Changes to a nanobody directed at an actinomycete FMN-binding domain-containing protein

Target, an FMN-binding domain-containing protein from Actinomycetes: MTGDAVSTRYGDVQVQITVAGGKVTAATVTEVPWSDHKDQEINSRAVPILNDEAVSAQSSSIDMVSGATFTSEGYIQSLQSALDQAGL

Starting nanobody binder, numbered sequentially along the chain: QVQLVESGGGLVQAGGSLRLSCAASGNDFRILAMGWYRQTPGSQRELVATIFADNGRFAGNTNYVDSVKGRFTISGDNAKNTVYLQMSSLKPEDTAVYYCNLFLKDLSRGLYYSYWGQGTQVTVSS

Predicted complex (target, then binder):
């Protein structure tokens, strides 16, 4: 299931989840800001953390990553969209 | 303990190819991401490519810096906990020490850690 692409001031964030047996088994991004060194430094760390939190929490109620507010907000919104599409 | 073993560097002529590998080993962790960084003397280490893990397994979520897009490919082998950097169309400006990075969750502590390889020299002659 792929959530909506969420626009942030620094680019789109889009989350894809894998669901098996009514549970989220994996989360990944299909879109994330990556256009310059700053985006790459922030999101190379923030995205793996958000992916881990999404699977652990089984919901969009996850912690934001410090220093990555816009990415975290976009991630959470796209994740909720993906969960809605999966009926979770 | 977590260990990283890098290999594949060396000297190559411009336009040539190299394949770097980095094998992660250890217990009680879940891989979150692996990647390659490079550093020249007098500069900070810069990101080259990263591959994100999907529930501890590489799933093809890859990102590159613009200067290597279309020339470098990062890939993962889940059976070996190994990432590769296939480097093609090499340029003299790609000359650097290349470092593997492992970003993981320690399952016994529940904390995130970053580990670095020893570095491997890549030299591209004109």

All structures and effects on binding described here are computed, and none has been tested experimentally.

1. Provided F52->E/G110->R/S114->D is present, the binder's predicted hold on the target loosens. The mutant has no reliable pose. Binder F52 rests against target S44, V47 and P48, whereas G110 and S114 make little or no contact. Replacing that ring with a charge may cost nonpolar packing, but its effect is not isolated. The starting sequence remains the working design.

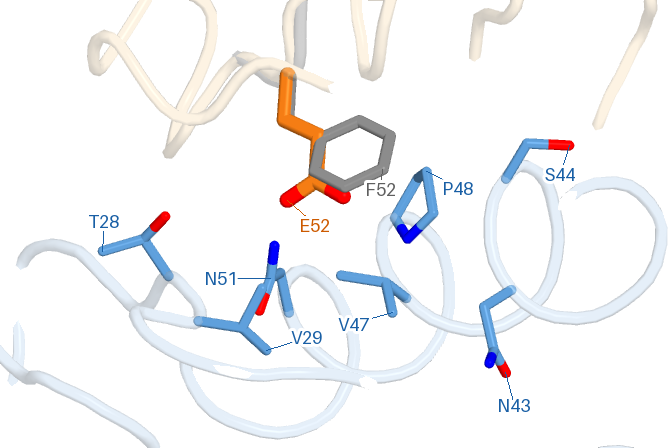
F52->E overlaid on the earlier pose near target S44, V47 and P48, with the old side chain gray, the new one orange and target residues blue. Dashes in these pictures mark polar contacts in a single prediction; only those that persist from model to model count as bonds in the text.

2. Relative to the working design, L32->K/D54->Q/Y112->K greatly weakens the predicted association. In the working design, binder L32 in CDR1 lies against target D52, D54 in CDR2 contacts A26 and hydrogen-bonds to the A27 backbone, and Y112 in CDR3 covers I49 and hydrogen-bonds to D52. Lysines could pair with the aspartate, yet no dependable pose emerges, perhaps because they replace that packing poorly.

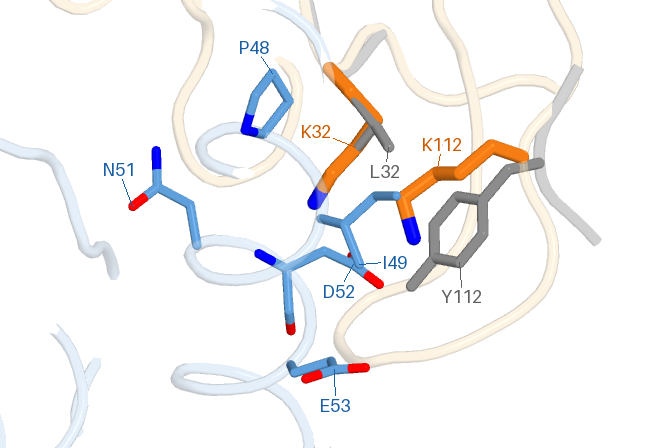
Y112->K and L32->K overlaid on the earlier pose beside target I49 and D52.

3. With R30->Q/L32->F/F52->S on the binder, predicted affinity falls sharply. Glutamine cannot keep binder R30's salt bridge to target D52, phenylalanine adds bulk beside that aspartate, and serine removes the ring covering target V47 and P48. Any of these could explain why the complex cannot be modeled with confidence.

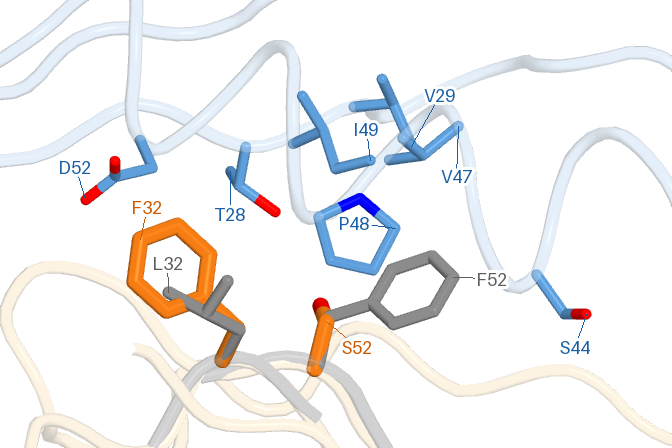
F52->S and L32->F overlaid on the earlier pose near target V47, P48 and D52.

4. Provided L32->G/D54->L/Y112->K is present, the binder's hold is expected to loosen greatly. Glycine removes the side chain touching target D52, leucine cannot hydrogen-bond to target A27, and the tyrosine over target I49 is lost. The pose is again uncertain. As in mutant 2, binder L32, D54 and Y112 change together, so their contributions cannot be separated.

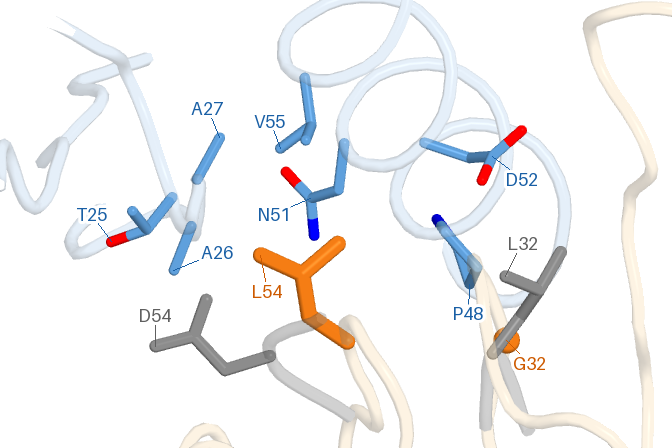
D54->L and L32->G overlaid on the earlier pose near target A26, A27 and D52.

5. Relative to the working design, D54->I/F103->L/S114->D strengthens the predicted association. In CDR3, binder D114 forms a salt bridge with target R45, which serine only grazed, and L103 retains phenylalanine's contacts with R45, P48 and I49. Binder I54 stays against target A26 without the hydrogen bond to A27. The pose shifts, bringing binder L32 onto target I49 and framework Y37 into a hydrogen bond with target S44. Charge pairing and a closer helix fit may both contribute. This mutant becomes the working design.

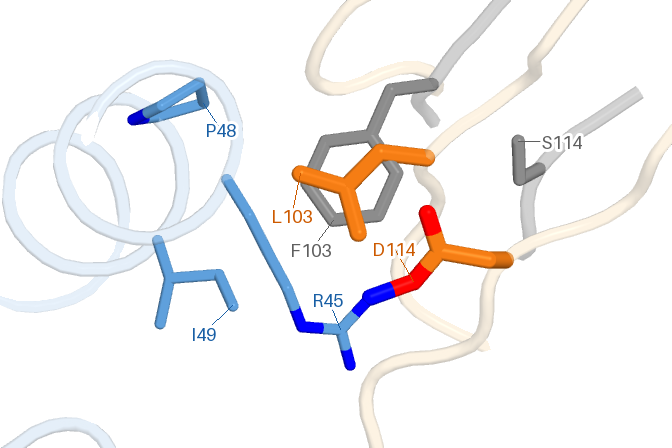
F103->L and S114->D beside target R45, P48 and I49.

6. With L111->E on the binder, predicted affinity roughly matches the working design. Neither residue at this CDR3 position makes lasting contact with the target, which probably explains the tolerance for charge. The change is not retained.

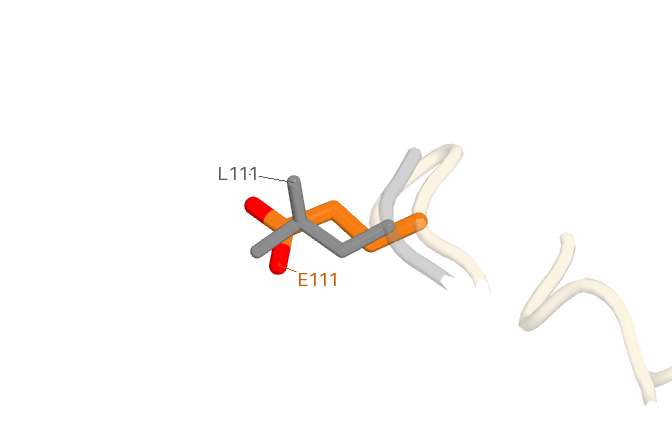
L111->E, with no target residue close enough to draw.

7. Provided F29->Y/F52->E/G110->R is present, the binder's modeled hold tightens. Binder Y29 and R110, like their predecessors, have no persistent target contact. Binder E52 keeps target P48 but gives up S44 and V47, while framework N61 regains its original hydrogen bond to the target V29 backbone. These contacts do not fully explain the gain. F52->E and G110->R also occur in mutant 1, so their effect seems to depend on the surrounding sequence. All three changes are carried forward.

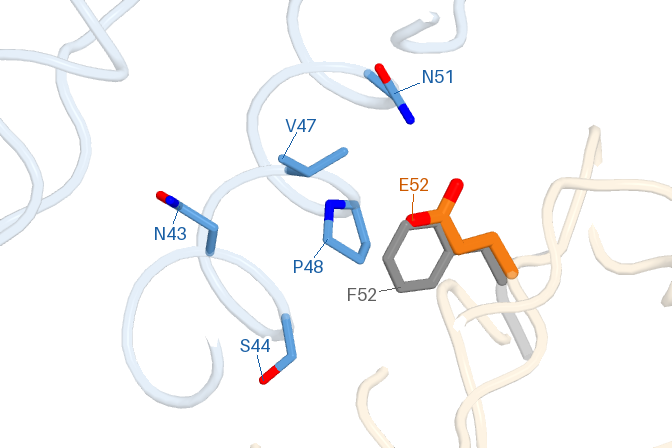
F52->E near target S44, V47, P48 and N51.

8. Relative to the working design, L32->I/I54->V/D114->N greatly weakens the computed association. Binder I32 touches target P48 and D52 but loses I49, while V54 still meets A26. Neutral N114 offers target R45 a hydrogen bond in place of the salt bridge. Binder K105 also loses its salt bridge to target D52, although binder E52 gains a hydrogen bond to target N51. Poorer helix packing and charge pairing plausibly outweigh that addition.

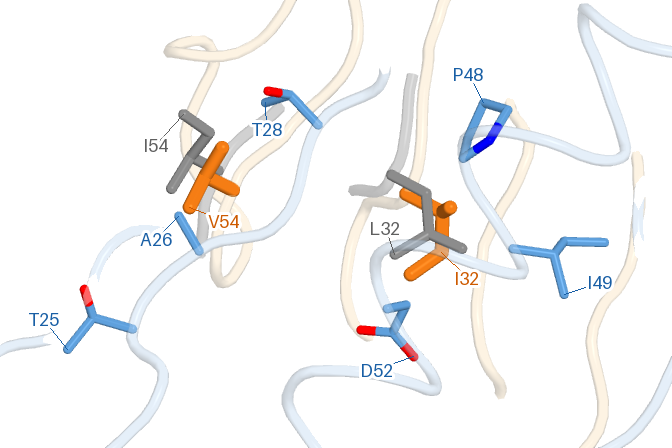
L32->I and I54->V near target A26, P48, I49 and D52.

9. With E52->Q/D106->S/R110->G on the binder, predicted affinity drops steeply. Binder Q52 keeps target P48 and adds a hydrogen bond to N51, but binder N61 loses its bond to the target V29 backbone. Binder positions 106 and 110 lack steady target contacts before and after. The contacts scarcely account for so large a loss, and altered CDR3 conformation is one possibility.

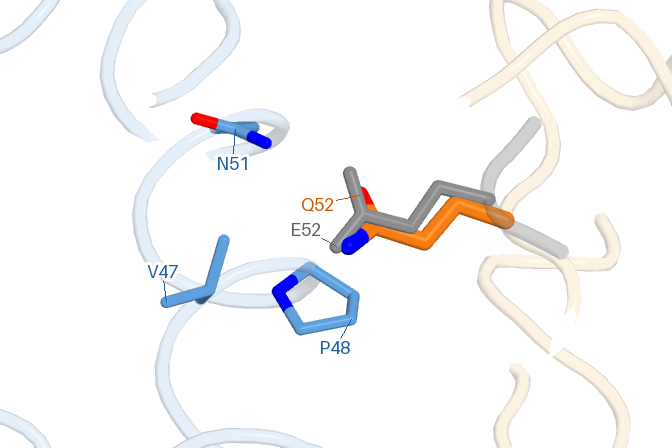
E52->Q beside target V47, P48 and N51.

10. Provided L32->H/K105->R/D114->E is present, the binder's predicted hold loosens greatly, and no reliable pose remains. Histidine puts a polar ring where binder L32 fits against target P48, I49 and D52. The other changes preserve charge but lengthen the side chains that pair with target D52 and R45. Shape and reach may therefore matter alongside charge.

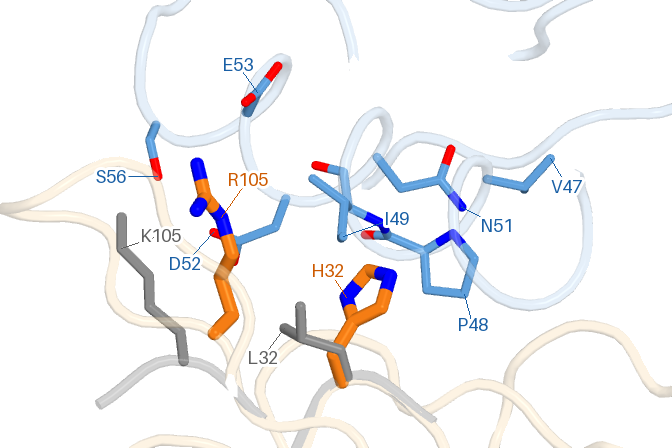
L32->H and K105->R overlaid on the earlier pose near target P48, I49 and D52.

11. Relative to the working design, Y113->D strengthens the predicted association. Neither residue at this CDR3 position steadily touches the target, and binder K105 loses its salt bridge to target D52. The contacts thus leave the gain unexplained, though they suggest that this bridge is dispensable. The mutant becomes the working design.

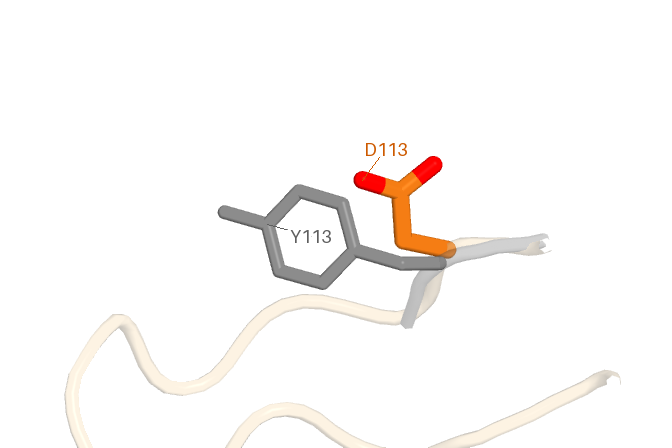
Y113->D, with no target residue within drawing range.

12. With L32->Y/E52->D/L103->V on the binder, expected affinity decreases sharply, and the pose is uncertain. All three original binder residues touch target P48, and L32 and L103 also cover I49. Enlarging one side chain while shortening the others may spoil the fit around this nonpolar patch of helix.

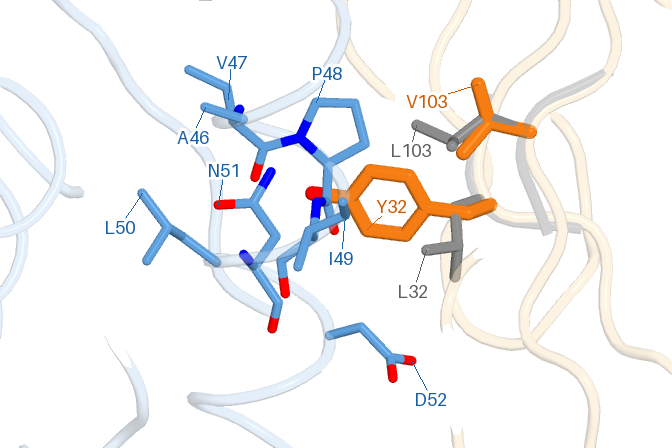
L103->V and L32->Y overlaid on the earlier pose around target P48, I49 and D52.

13. Provided I54->F is present, the binder's modeled hold loosens. The ring extends contact from target A26 to A27 and T28, and binder N61 gains a hydrogen bond to T28. However, binder N55 loses its hydrogen bond to the target T25 backbone. The added bulk may displace CDR2 from its preferred seat along the strand.

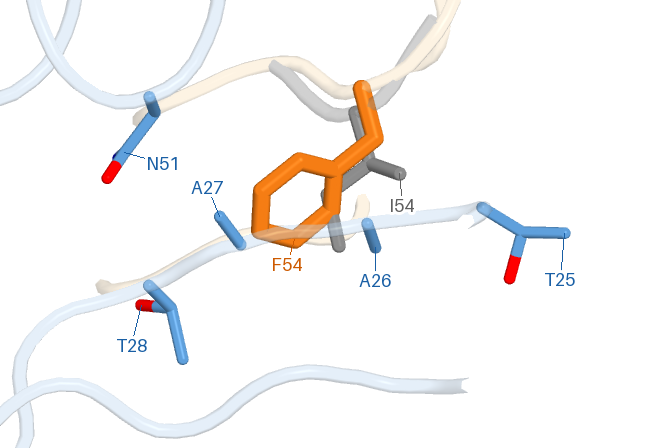
I54->F beside target T25, A26, A27 and T28.

14. Relative to the working design, A33->D greatly weakens the predicted association and leaves no trustworthy pose. Binder A33 in CDR1 sits directly against target P48. Aspartate probably crowds the proline and buries a charge against a ring that cannot donate a hydrogen bond.

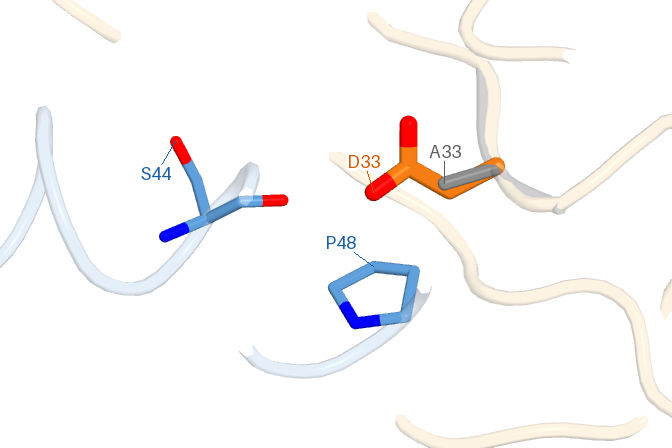
A33->D overlaid on the earlier pose near target S44 and P48.

15. With K105->E on the binder, predicted affinity decreases. Binder K105 now only brushes target D52, but glutamate places a negative charge close to that aspartate. Repulsion is the likely cause, so even a marginal contact can constrain charge.

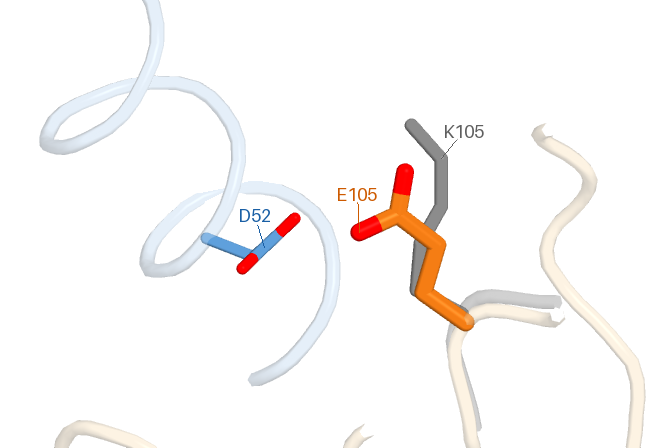
K105->E beside target D52.

16. Provided D28->N/E52->F/L103->F is present, the binder's hold is expected to loosen greatly. Binder position 28 stays out of steady contact, F52 recovers target S44 and V47, and F103 touches the same residues as leucine. Elsewhere, binder L32 loses target I49, Y37 loses its hydrogen bond to S44, and Y112 loses packing against D52. The restored rings may prevent the fit first seen in mutant 5, although neither is tested alone.

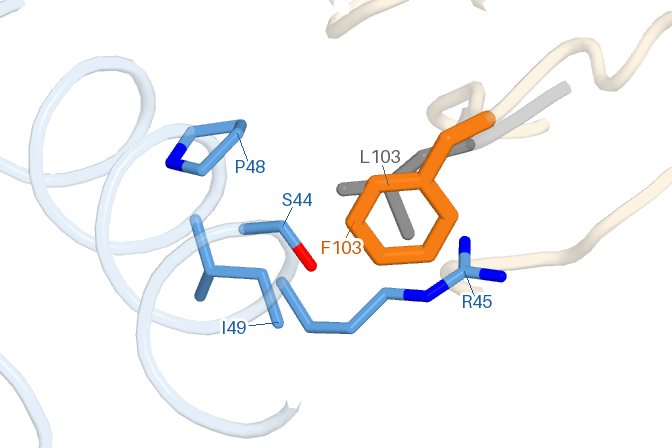
L103->F near target S44, R45, P48 and I49.

The best design overall is mutant 11, which carries F29->Y/F52->E/D54->I/F103->L/G110->R/Y113->D/S114->D. It is predicted to bind far better than the starting nanobody, with a confidently modeled interface.

Final sequence: QVQLVESGGGLVQAGGSLRLSCAASGNDYRILAMGWYRQTPGSQRELVATIEAINGRFAGNTNYVDSVKGRFTISGDNAKNTVYLQMSSLKPEDTAVYYCNLLLKDLSRRLYDDYWGQGTQVTVSS

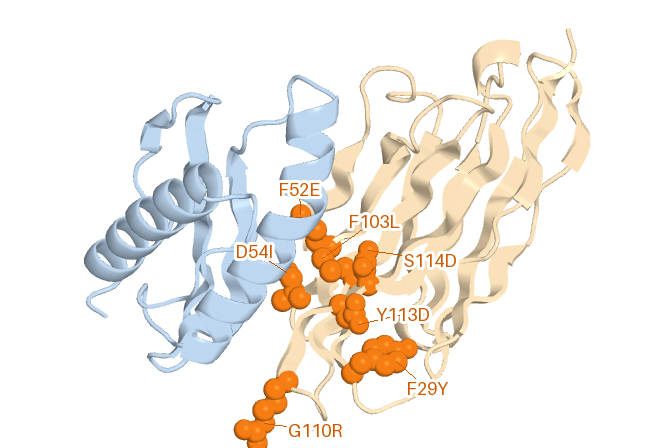
The final complex, with the target pale blue, the binder pale orange and side chains that differ from the start shown as orange spheres.

The predictions favor compact nonpolar side chains around target P48 and I49, supplied by binder L32, A33 and L103. Target D52 is met by a positive R30 and a hydrogen-bonding Y112, whose ring also covers I49. Along the target strand, binder position 54 suits isoleucine better than phenylalanine, while N55 and N61 hydrogen-bond to the T25 and V29 backbone. The binder framework contributes Y37 at target S44, and L47, N63 and Y64 at target W34.

Binder E52 and D114 are favored only as parts of combined changes, and D114's salt bridge to target R45, seen on its introduction, is not among the final design's steady contacts. Binder D113 helps without evident contact. The models argue against aspartate at binder position 33, negative charge at 105, extra bulk at 54 and, less certainly, replacing L32 or restoring phenylalanine at both 52 and 103.